# Editing a nanobody against Sphingomonas homogentisate 1,2-dioxygenase

A site that combines hydrophobic side chains with exposed backbone poses a double chemical problem: a binder must bury the greasy surface while replacing the hydrogen bonds that polar groups otherwise make with water. Here a nanobody (VHH) faces such a site on homogentisate 1,2-dioxygenase from Sphingomonas. All structures and outcomes below are computed predictions, unverified by experiment.

Target sequence: MLLLALLLGQAVPAPAPQPAPTPAPCTAMAGLPAALAAWTLPGQGSPGDLTRPVVLRSLTPEGQAKLDARPPVKTVADALALLNATPEPAQSGGVARIGFRIDRAGTYGIALDQPGWIEVAPKDGSALTSVAHGHGPECSTIRKIVRFDLQPGLYVLRLSKLTKPQAKVMLVAGE

Starting nanobody: DVQLVESGGGLVQPGGSLRLSCAASESISLFLIMAWYRQGPGEQRELVAVIFSDETTLYADSVKGRFTISRDNAKNMVYLLMSNLRPEDTAVYYCNRGRKEPWGQGTQVTVSS

Co-folded model of the target and the binder:
């Protein structure tokens, strides 16, 4: 009955050899570049304005395809039917999308918190060619940033091959 | 579980206006749909308005043109602006991320002269 107490109170095993010191804590770095500073702000962006981070639910490609194939939702009855057929979240390999607006021409980045594919297209157009790719800053939760030259207009962000059931994204102005 | 807190109800005269608010404990950007429901005395809970994650909106015929649903992801809020209120709009109003438990306590709207 007291053998557990004896183990806790007596010999502490010699410490296992420790690996090389861990990398410096992320708080030892200077803060994020000004263009990325919003990544850590509280609150959420919204459709049409991604200058603050937005967390999107990842859907299975099959679940997204079912939503895309549905008749236009024109009535409250249609919306109620959709509520009853809620797509399951994807644990991996998922997709997500959101619309946004650009008011000024420029180079913009899409920051993403995980591996995955990032496509940007005009609302009724084809996917644009990106002009740059890169990792996010050291010690940030930004895994990658993909950049596009954008004119003013409405766009759709499409994510695919996501590895988490949620994806955090943000629009970043400039280079 | 997502917690939802409705507010902004009250007593108004016919033709009056109210703005209902819904605070959510999780990011509302995670939900395909946010909706307002209402339940009148002795009535079943009925769907009133829907806003999708892309901000598309739909309304029950009984409120179309008078009610406006909106969302503010930065404040994590959903709203229902009710205008030109009628006695038949008297109900407890609830918001939901679809039609899922748990429901909030709701907010009472009473339209009476």

Numbering runs sequentially along each chain, without an antibody scheme, and CDR1 to CDR3 are the nanobody's binding loops. Each variant is made from the current lead, initially the starting design.

## Ile33 to Glu and Arg99 to Lys

Ile33 in CDR1 rests on target Leu82 and Leu83, while Arg99 in CDR3 meets target Leu80 and hydrogen-bonds to Asn84. In the prediction, these edits appear to compromise binding, and the lead stays. No reliable pose emerges, although a charge beside two leucines is plausibly costly.

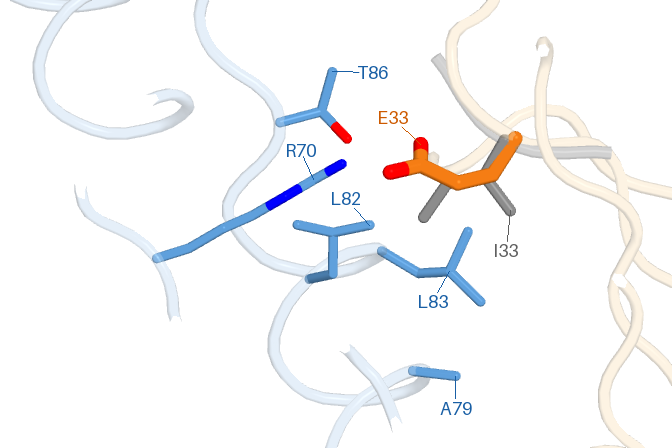
Ile33 to Glu, with the old side chain gray, the new one orange, and target residues including Leu82 and Leu83 blue. Only one of the repeated predictions is pictured each time, with dashes for its possible hydrogen bonds; the description keeps to bonds found in a majority of the models.

## Leu30 to Asp, Ile33 to Leu and Arg99 to Lys

The same two positions change along with CDR1's Leu30, which lies against target Val55 and Gln166. This variant is predicted to underperform the current lead and is dropped. Its placement is uncertain, but losing hydrophobic contact at position 30 may contribute.

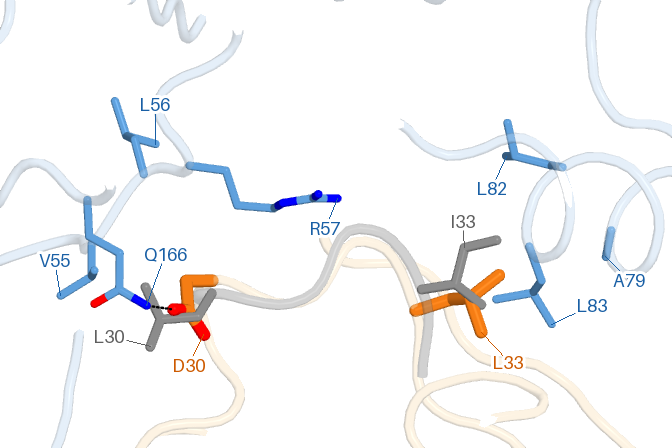
Leu30 to Asp and Ile33 to Leu, with target Val55, Leu82, Leu83 and Gln166.

## Ser29 to Asn and Leu58 to Val

Ser29 in CDR1 hydrogen-bonds to the backbone of target Val55, and Leu58 in CDR2 contacts target Val73 and Lys74. Predicted affinity increases, making this variant the current lead.

Asn29 bonds instead to the backbone of target Gly45, and Val58 meets target Val73, Thr75 and Val76, although some contacts with Gln44 and Leu82 lapse elsewhere. The longer amide may reach the glycine-rich loop better, and compact valine may fit the start of the helix, but neither edit is tested alone.

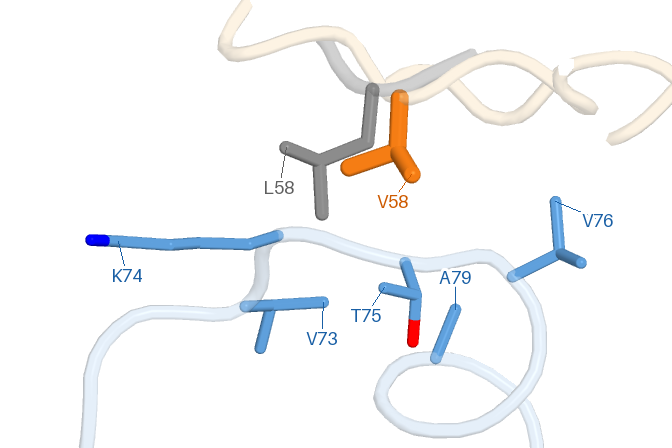
Leu58 to Val, with target Val73, Lys74, Thr75 and Val76.

## Leu32 to Ile, Ser53 to Arg and Gly98 to His

Leu32 in CDR1 sits against target Leu82. Ser53 in CDR2 and Gly98 in CDR3 only graze target Pro47 and Leu83, respectively. Modelled binding improves greatly, and all three edits are kept.

Arg53 lies against target Pro47 and hydrogen-bonds to the backbone of target Arg97. Ile32 has no steady partner, and His98 brushes target Leu83 and Thr86. Binder Asn29, Leu30 and Ala35 also gain contacts, so the benefit may reflect both arginine's reach and better overall seating.

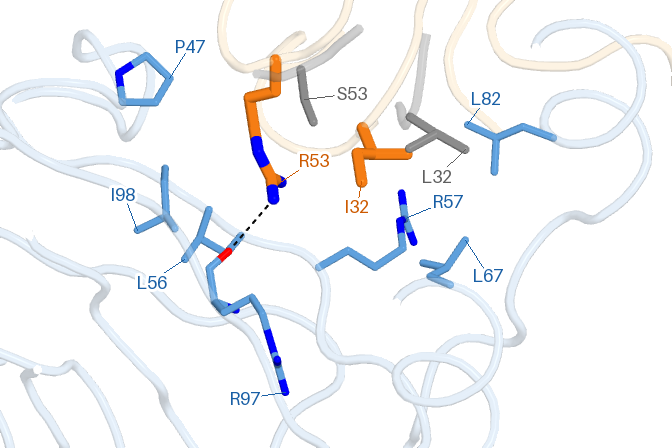
Ser53 to Arg and Leu32 to Ile, with target Pro47, Leu67, Leu82 and Arg97.

## Glu26 to Met, Asn29 to Asp and Phe31 to Leu

In CDR1, Asn29 now bonds to the backbone of target Gly43 and Gly45, while Glu26 and Phe31 skim target Gln166 and Arg57. The edits appear to compromise predicted binding severely and are discarded. No dependable pose shows why, though aspartate lacks asparagine's side-chain hydrogen-bond donor.

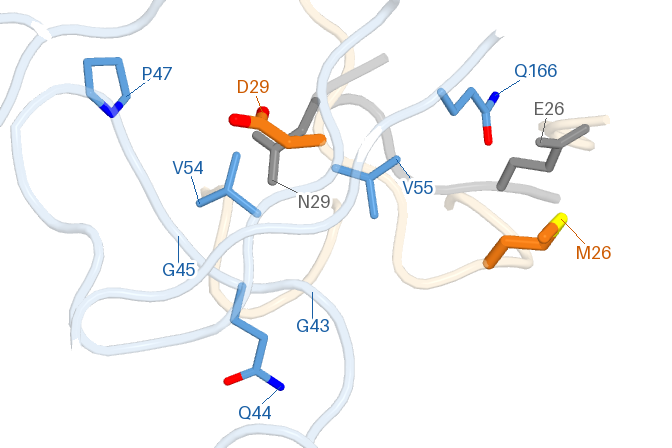
Asn29 to Asp and Glu26 to Met, with target Gly43, Gly45 and Gln166.

## Asn29 to Ala, Phe52 to His and Arg53 to Lys

Asn29 and Arg53 both bond to target backbone, and Phe52 in CDR2 covers target Val73 and Leu82. This variant is predicted to fall far short of the current lead, which stands. It cannot be placed confidently; losing the amide and making position 52 more polar could both matter.

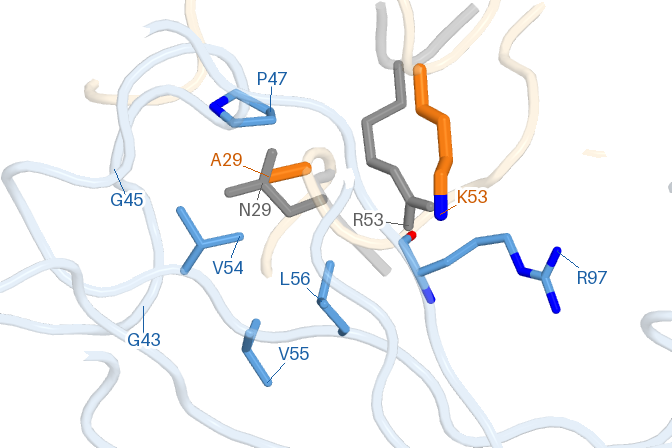
Asn29 to Ala and Arg53 to Lys, laid onto the earlier design's pose, with target Gly43, Gly45, Pro47 and Arg97.

## Phe52 to Met and Tyr59 to Asn

In CDR2, Phe52 contacts target Val73 and Leu82, whereas Tyr59 hardly reaches Val76. Computed affinity decreases, so the lead is unchanged. Both replacements keep those partners, but binder Ser27 and Asn29 lose their bonds to target Gly43, suggesting an indirect cost.

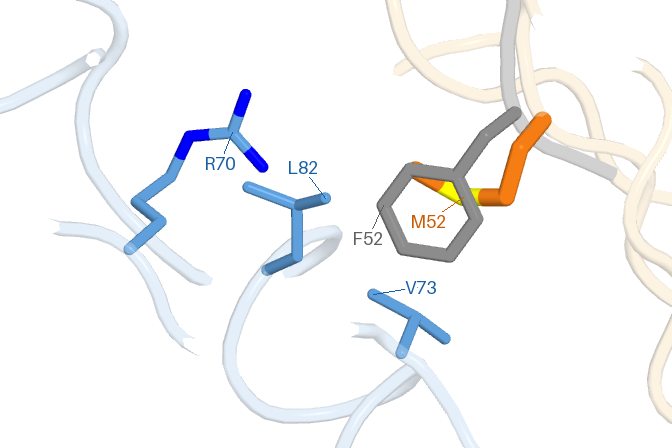
Phe52 to Met, with target Arg70, Val73 and Leu82.

## Phe52 to Met, Arg99 to Val and Lys100 to Arg

The methionine edit returns with two in CDR3, where Arg99 lies along target Leu80, Leu83 and Asn84, and Lys100 grazes Asn84. Predicted binding improves, and this variant becomes the current lead.

Val99 contacts target Asn84 and forms a backbone-to-backbone hydrogen bond with Leu83. Met52 keeps phenylalanine's partners, Arg100 has no steady contact, and binder Ile33 gains target Ala79. Branched valine may hold the backbone in a bonding geometry, though its contribution is not isolated.

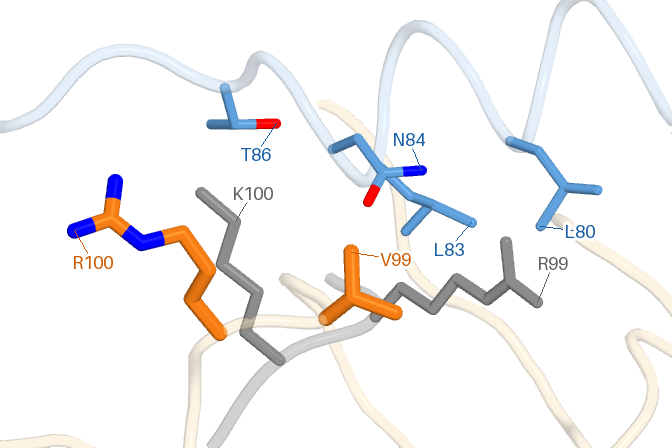
Arg99 to Val and Lys100 to Arg, with target Leu80, Leu83 and Asn84.

## Ile33 to Met and His98 to Phe

Ile33 nestles among target Ala79, Leu82 and Leu83, and His98 now rests on Thr86. In the model, the pair appears to weaken binding greatly and is not kept. Both new residues retain these partners, but binder Ala35, Met52 and Asn73 lose contacts. The altered shapes may disturb the surrounding fit.

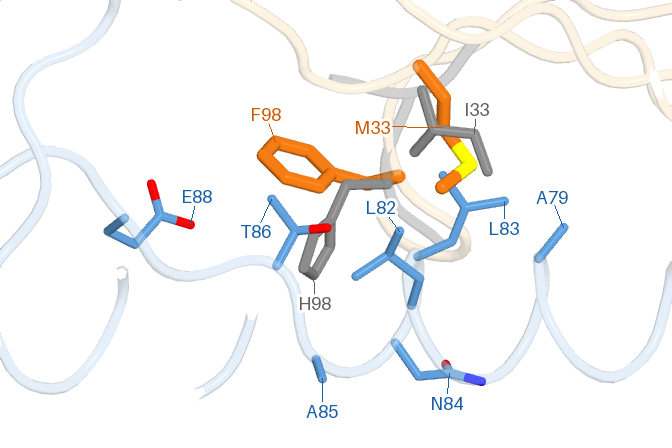
Ile33 to Met and His98 to Phe, with target Ala79, Leu82, Leu83 and Thr86.

## Asn29 to Leu and Ile33 to Phe

Asn29 holds the target's glycine-rich loop, and Ile33 its helix. The variant is predicted to trail the current lead by a wide margin and is dropped. Leu29 touches target Pro47 and Val54 without hydrogen bonds, while Phe33 loses target Ala79. Missing polarity and excess bulk are plausible causes.

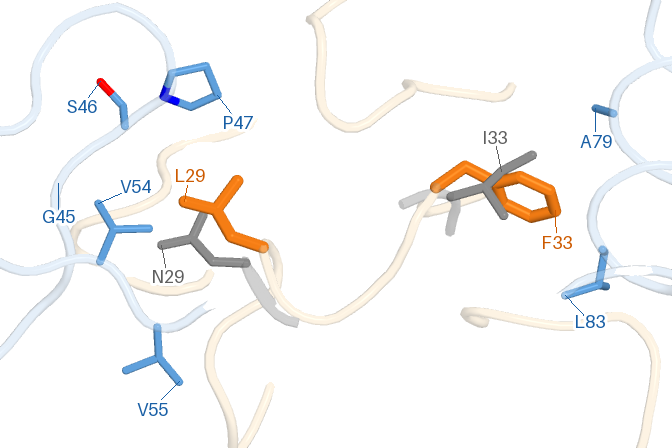
Asn29 to Leu and Ile33 to Phe, with target Pro47, Val54, Ala79 and Leu83.

## Asn29 to Asp, Leu30 to Phe and Phe31 to Tyr

Between loop-binding Asn29 and lightly engaged Phe31, Leu30 spans target Val55, Leu56, Arg57 and Gln166. Expected affinity falls sharply, and the lead stays. Asp29 meets only target Pro47, Phe30 loses Val55, and Tyr31 finds no lasting partner. Backbone bonds from binder Asn73 and Ala74 to target Gln44, and from Val99 to target Leu83, also vanish, suggesting widespread loosening.

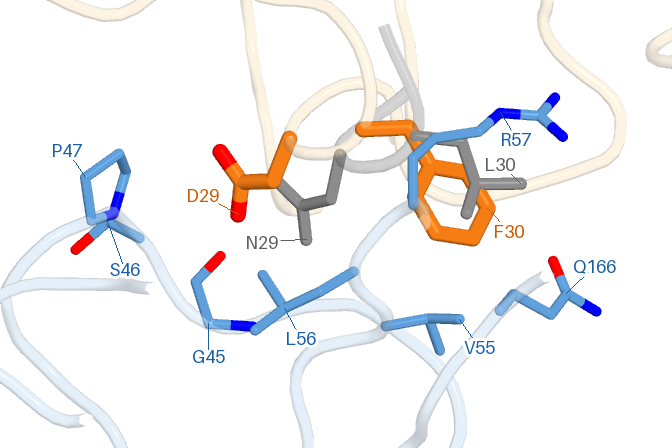
Leu30 to Phe and Asn29 to Asp, with target Pro47, Val55, Arg57 and Gln166.

## Ser27 to Thr, Asn29 to Thr and Arg97 to Tyr

Ser27 in CDR1 joins Asn29 in bonding to target Gly43, and the binder's Arg97 in CDR3 brushes target Leu83. Modelled binding deteriorates, so the edits are set aside. Both threonines engage target Val55, Thr29 through a hydrogen bond to its backbone, and Tyr97 makes only glancing contacts. This apparently fails to repay the bonds lost to the target's loop and Leu83.

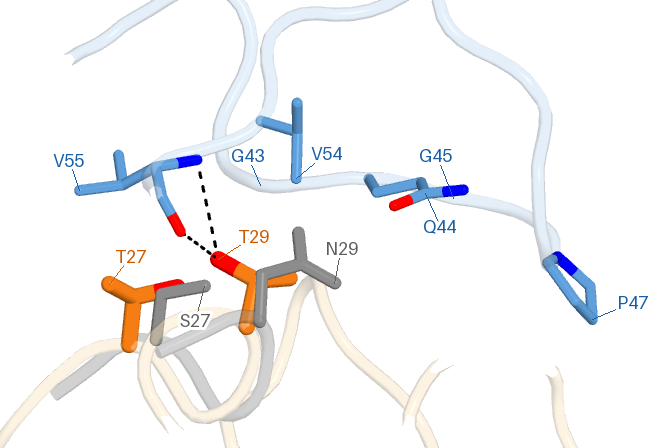
Asn29 to Thr and Ser27 to Thr, with target Gly43, Gly45 and Val55.

## Asn29 to Leu, Ile32 to Leu and His98 to Ile

Asn29 bonds to the target loop, Ile32 skims target Leu67 and Leu82, and His98 contacts Thr86. These edits appear to impair predicted binding severely and are rejected. Leu32 settles against target Leu67, but Leu29 meets only Pro47 and Ile98 makes faint contact. The added packing probably cannot offset the lost hydrogen bonds.

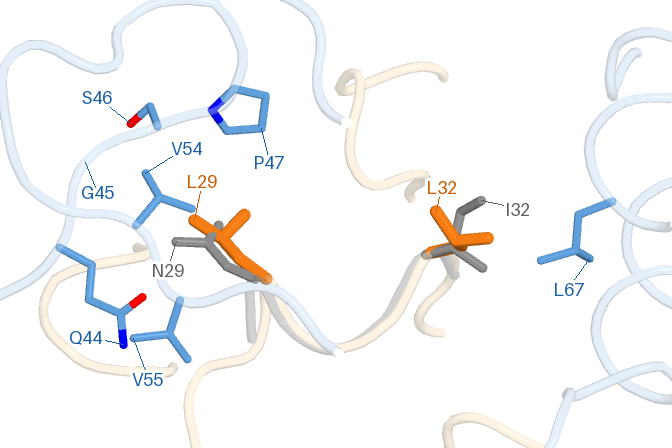
Asn29 to Leu and Ile32 to Leu, with target Gly45, Pro47 and Leu67.

## Asn29 to Asp, Phe31 to Leu and Tyr59 to Asp

Loop-binding Asn29 changes alongside Phe31 and Tyr59, which lightly touch target Arg57 and Val76. The variant is predicted to bind far less well than the current lead and is dropped. Its pose is unresolved, but a carboxylate would be a poor partner for backbone carbonyls.

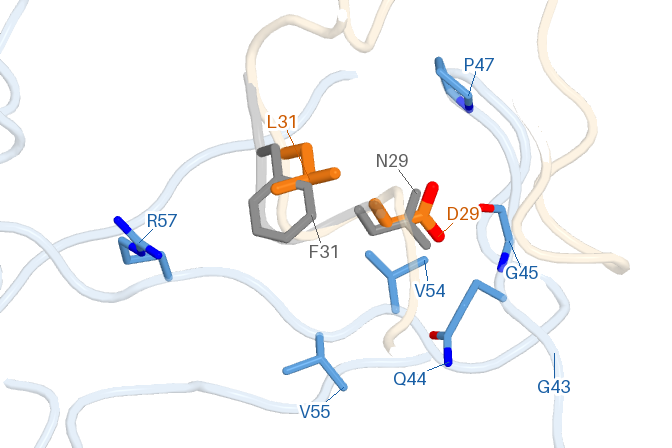
Asn29 to Asp and Phe31 to Leu, with target Gly43, Gly45 and Arg57.

## Leu30 to Gln, Ile32 to His and Val99 to Ser

Leu30 covers the target strand around Val55, Ile32 lies near target Leu67, and Val99 bonds to Leu83. Computed affinity decreases greatly, leaving the lead in place.

Gln30 and Ser99 hydrogen-bond to target Gln166 and Asn84, and His32 contacts Leu67. However, binder Asn29 loses its bond to target Gly43, and the backbone bonds of binder positions 73, 74 and 99 disappear. New polar contacts must compete with water and may not compensate.

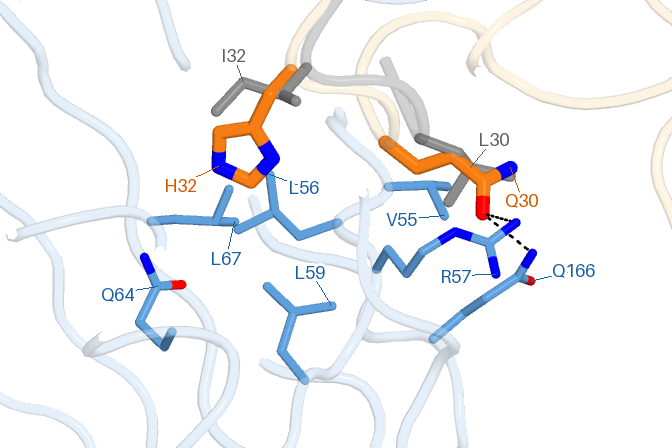
Leu30 to Gln and Ile32 to His, with target Leu56, Arg57, Leu67 and Gln166.

## What the target wants from a binder

The best design carries Ser29 to Asn, Leu32 to Ile, Phe52 to Met, Ser53 to Arg, Leu58 to Val, Gly98 to His, Arg99 to Val and Lys100 to Arg. It has a confidently modelled interface and is predicted to bind far better than the start.

Final sequence: DVQLVESGGGLVQPGGSLRLSCAASESINLFIIMAWYRQGPGEQRELVAVIMRDETTVYADSVKGRFTISRDNAKNMVYLLMSNLRPEDTAVYYCNRHVREPWGQGTQVTVSS

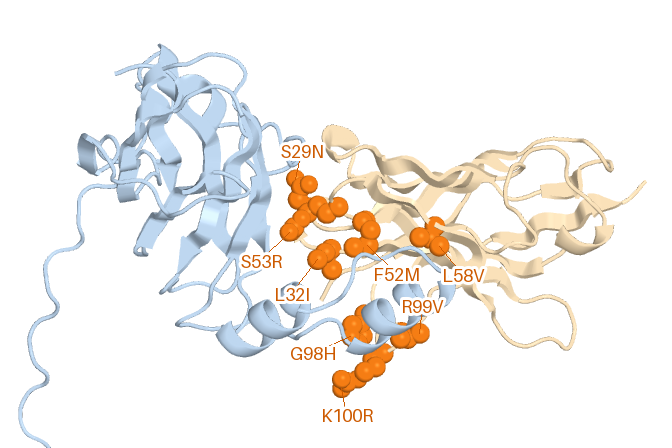
The final complex, with the target pale blue, the binder pale orange, and side chains that differ from the start as orange spheres.

The predictions favor aliphatic side chains and methionine over the target's hydrophobic stretch from Val73 to Leu83, supplied by binder Ile33, Ala35, Leu47, Val50, Met52 and Val58. Binder Leu30 covers the strand, long Arg53 reaches target Pro47, and His98 meets target Thr86.

They also favor hydrogen bonds involving backbone: binder Ser27 and the neutral amide of Asn29 to the glycine-rich loop, framework Asn73 and Ala74 to target Gln44, and Val99 to target Leu83.

Because edits come in groups, individual preferences remain inferences. Still, every variant replacing binder Asn29, Leu30 or Ile33 fares worse. The predictions argue against giving up the amide at 29, adding polarity or bulk at 30 or 33, and trading backbone bonds for new side-chain contacts.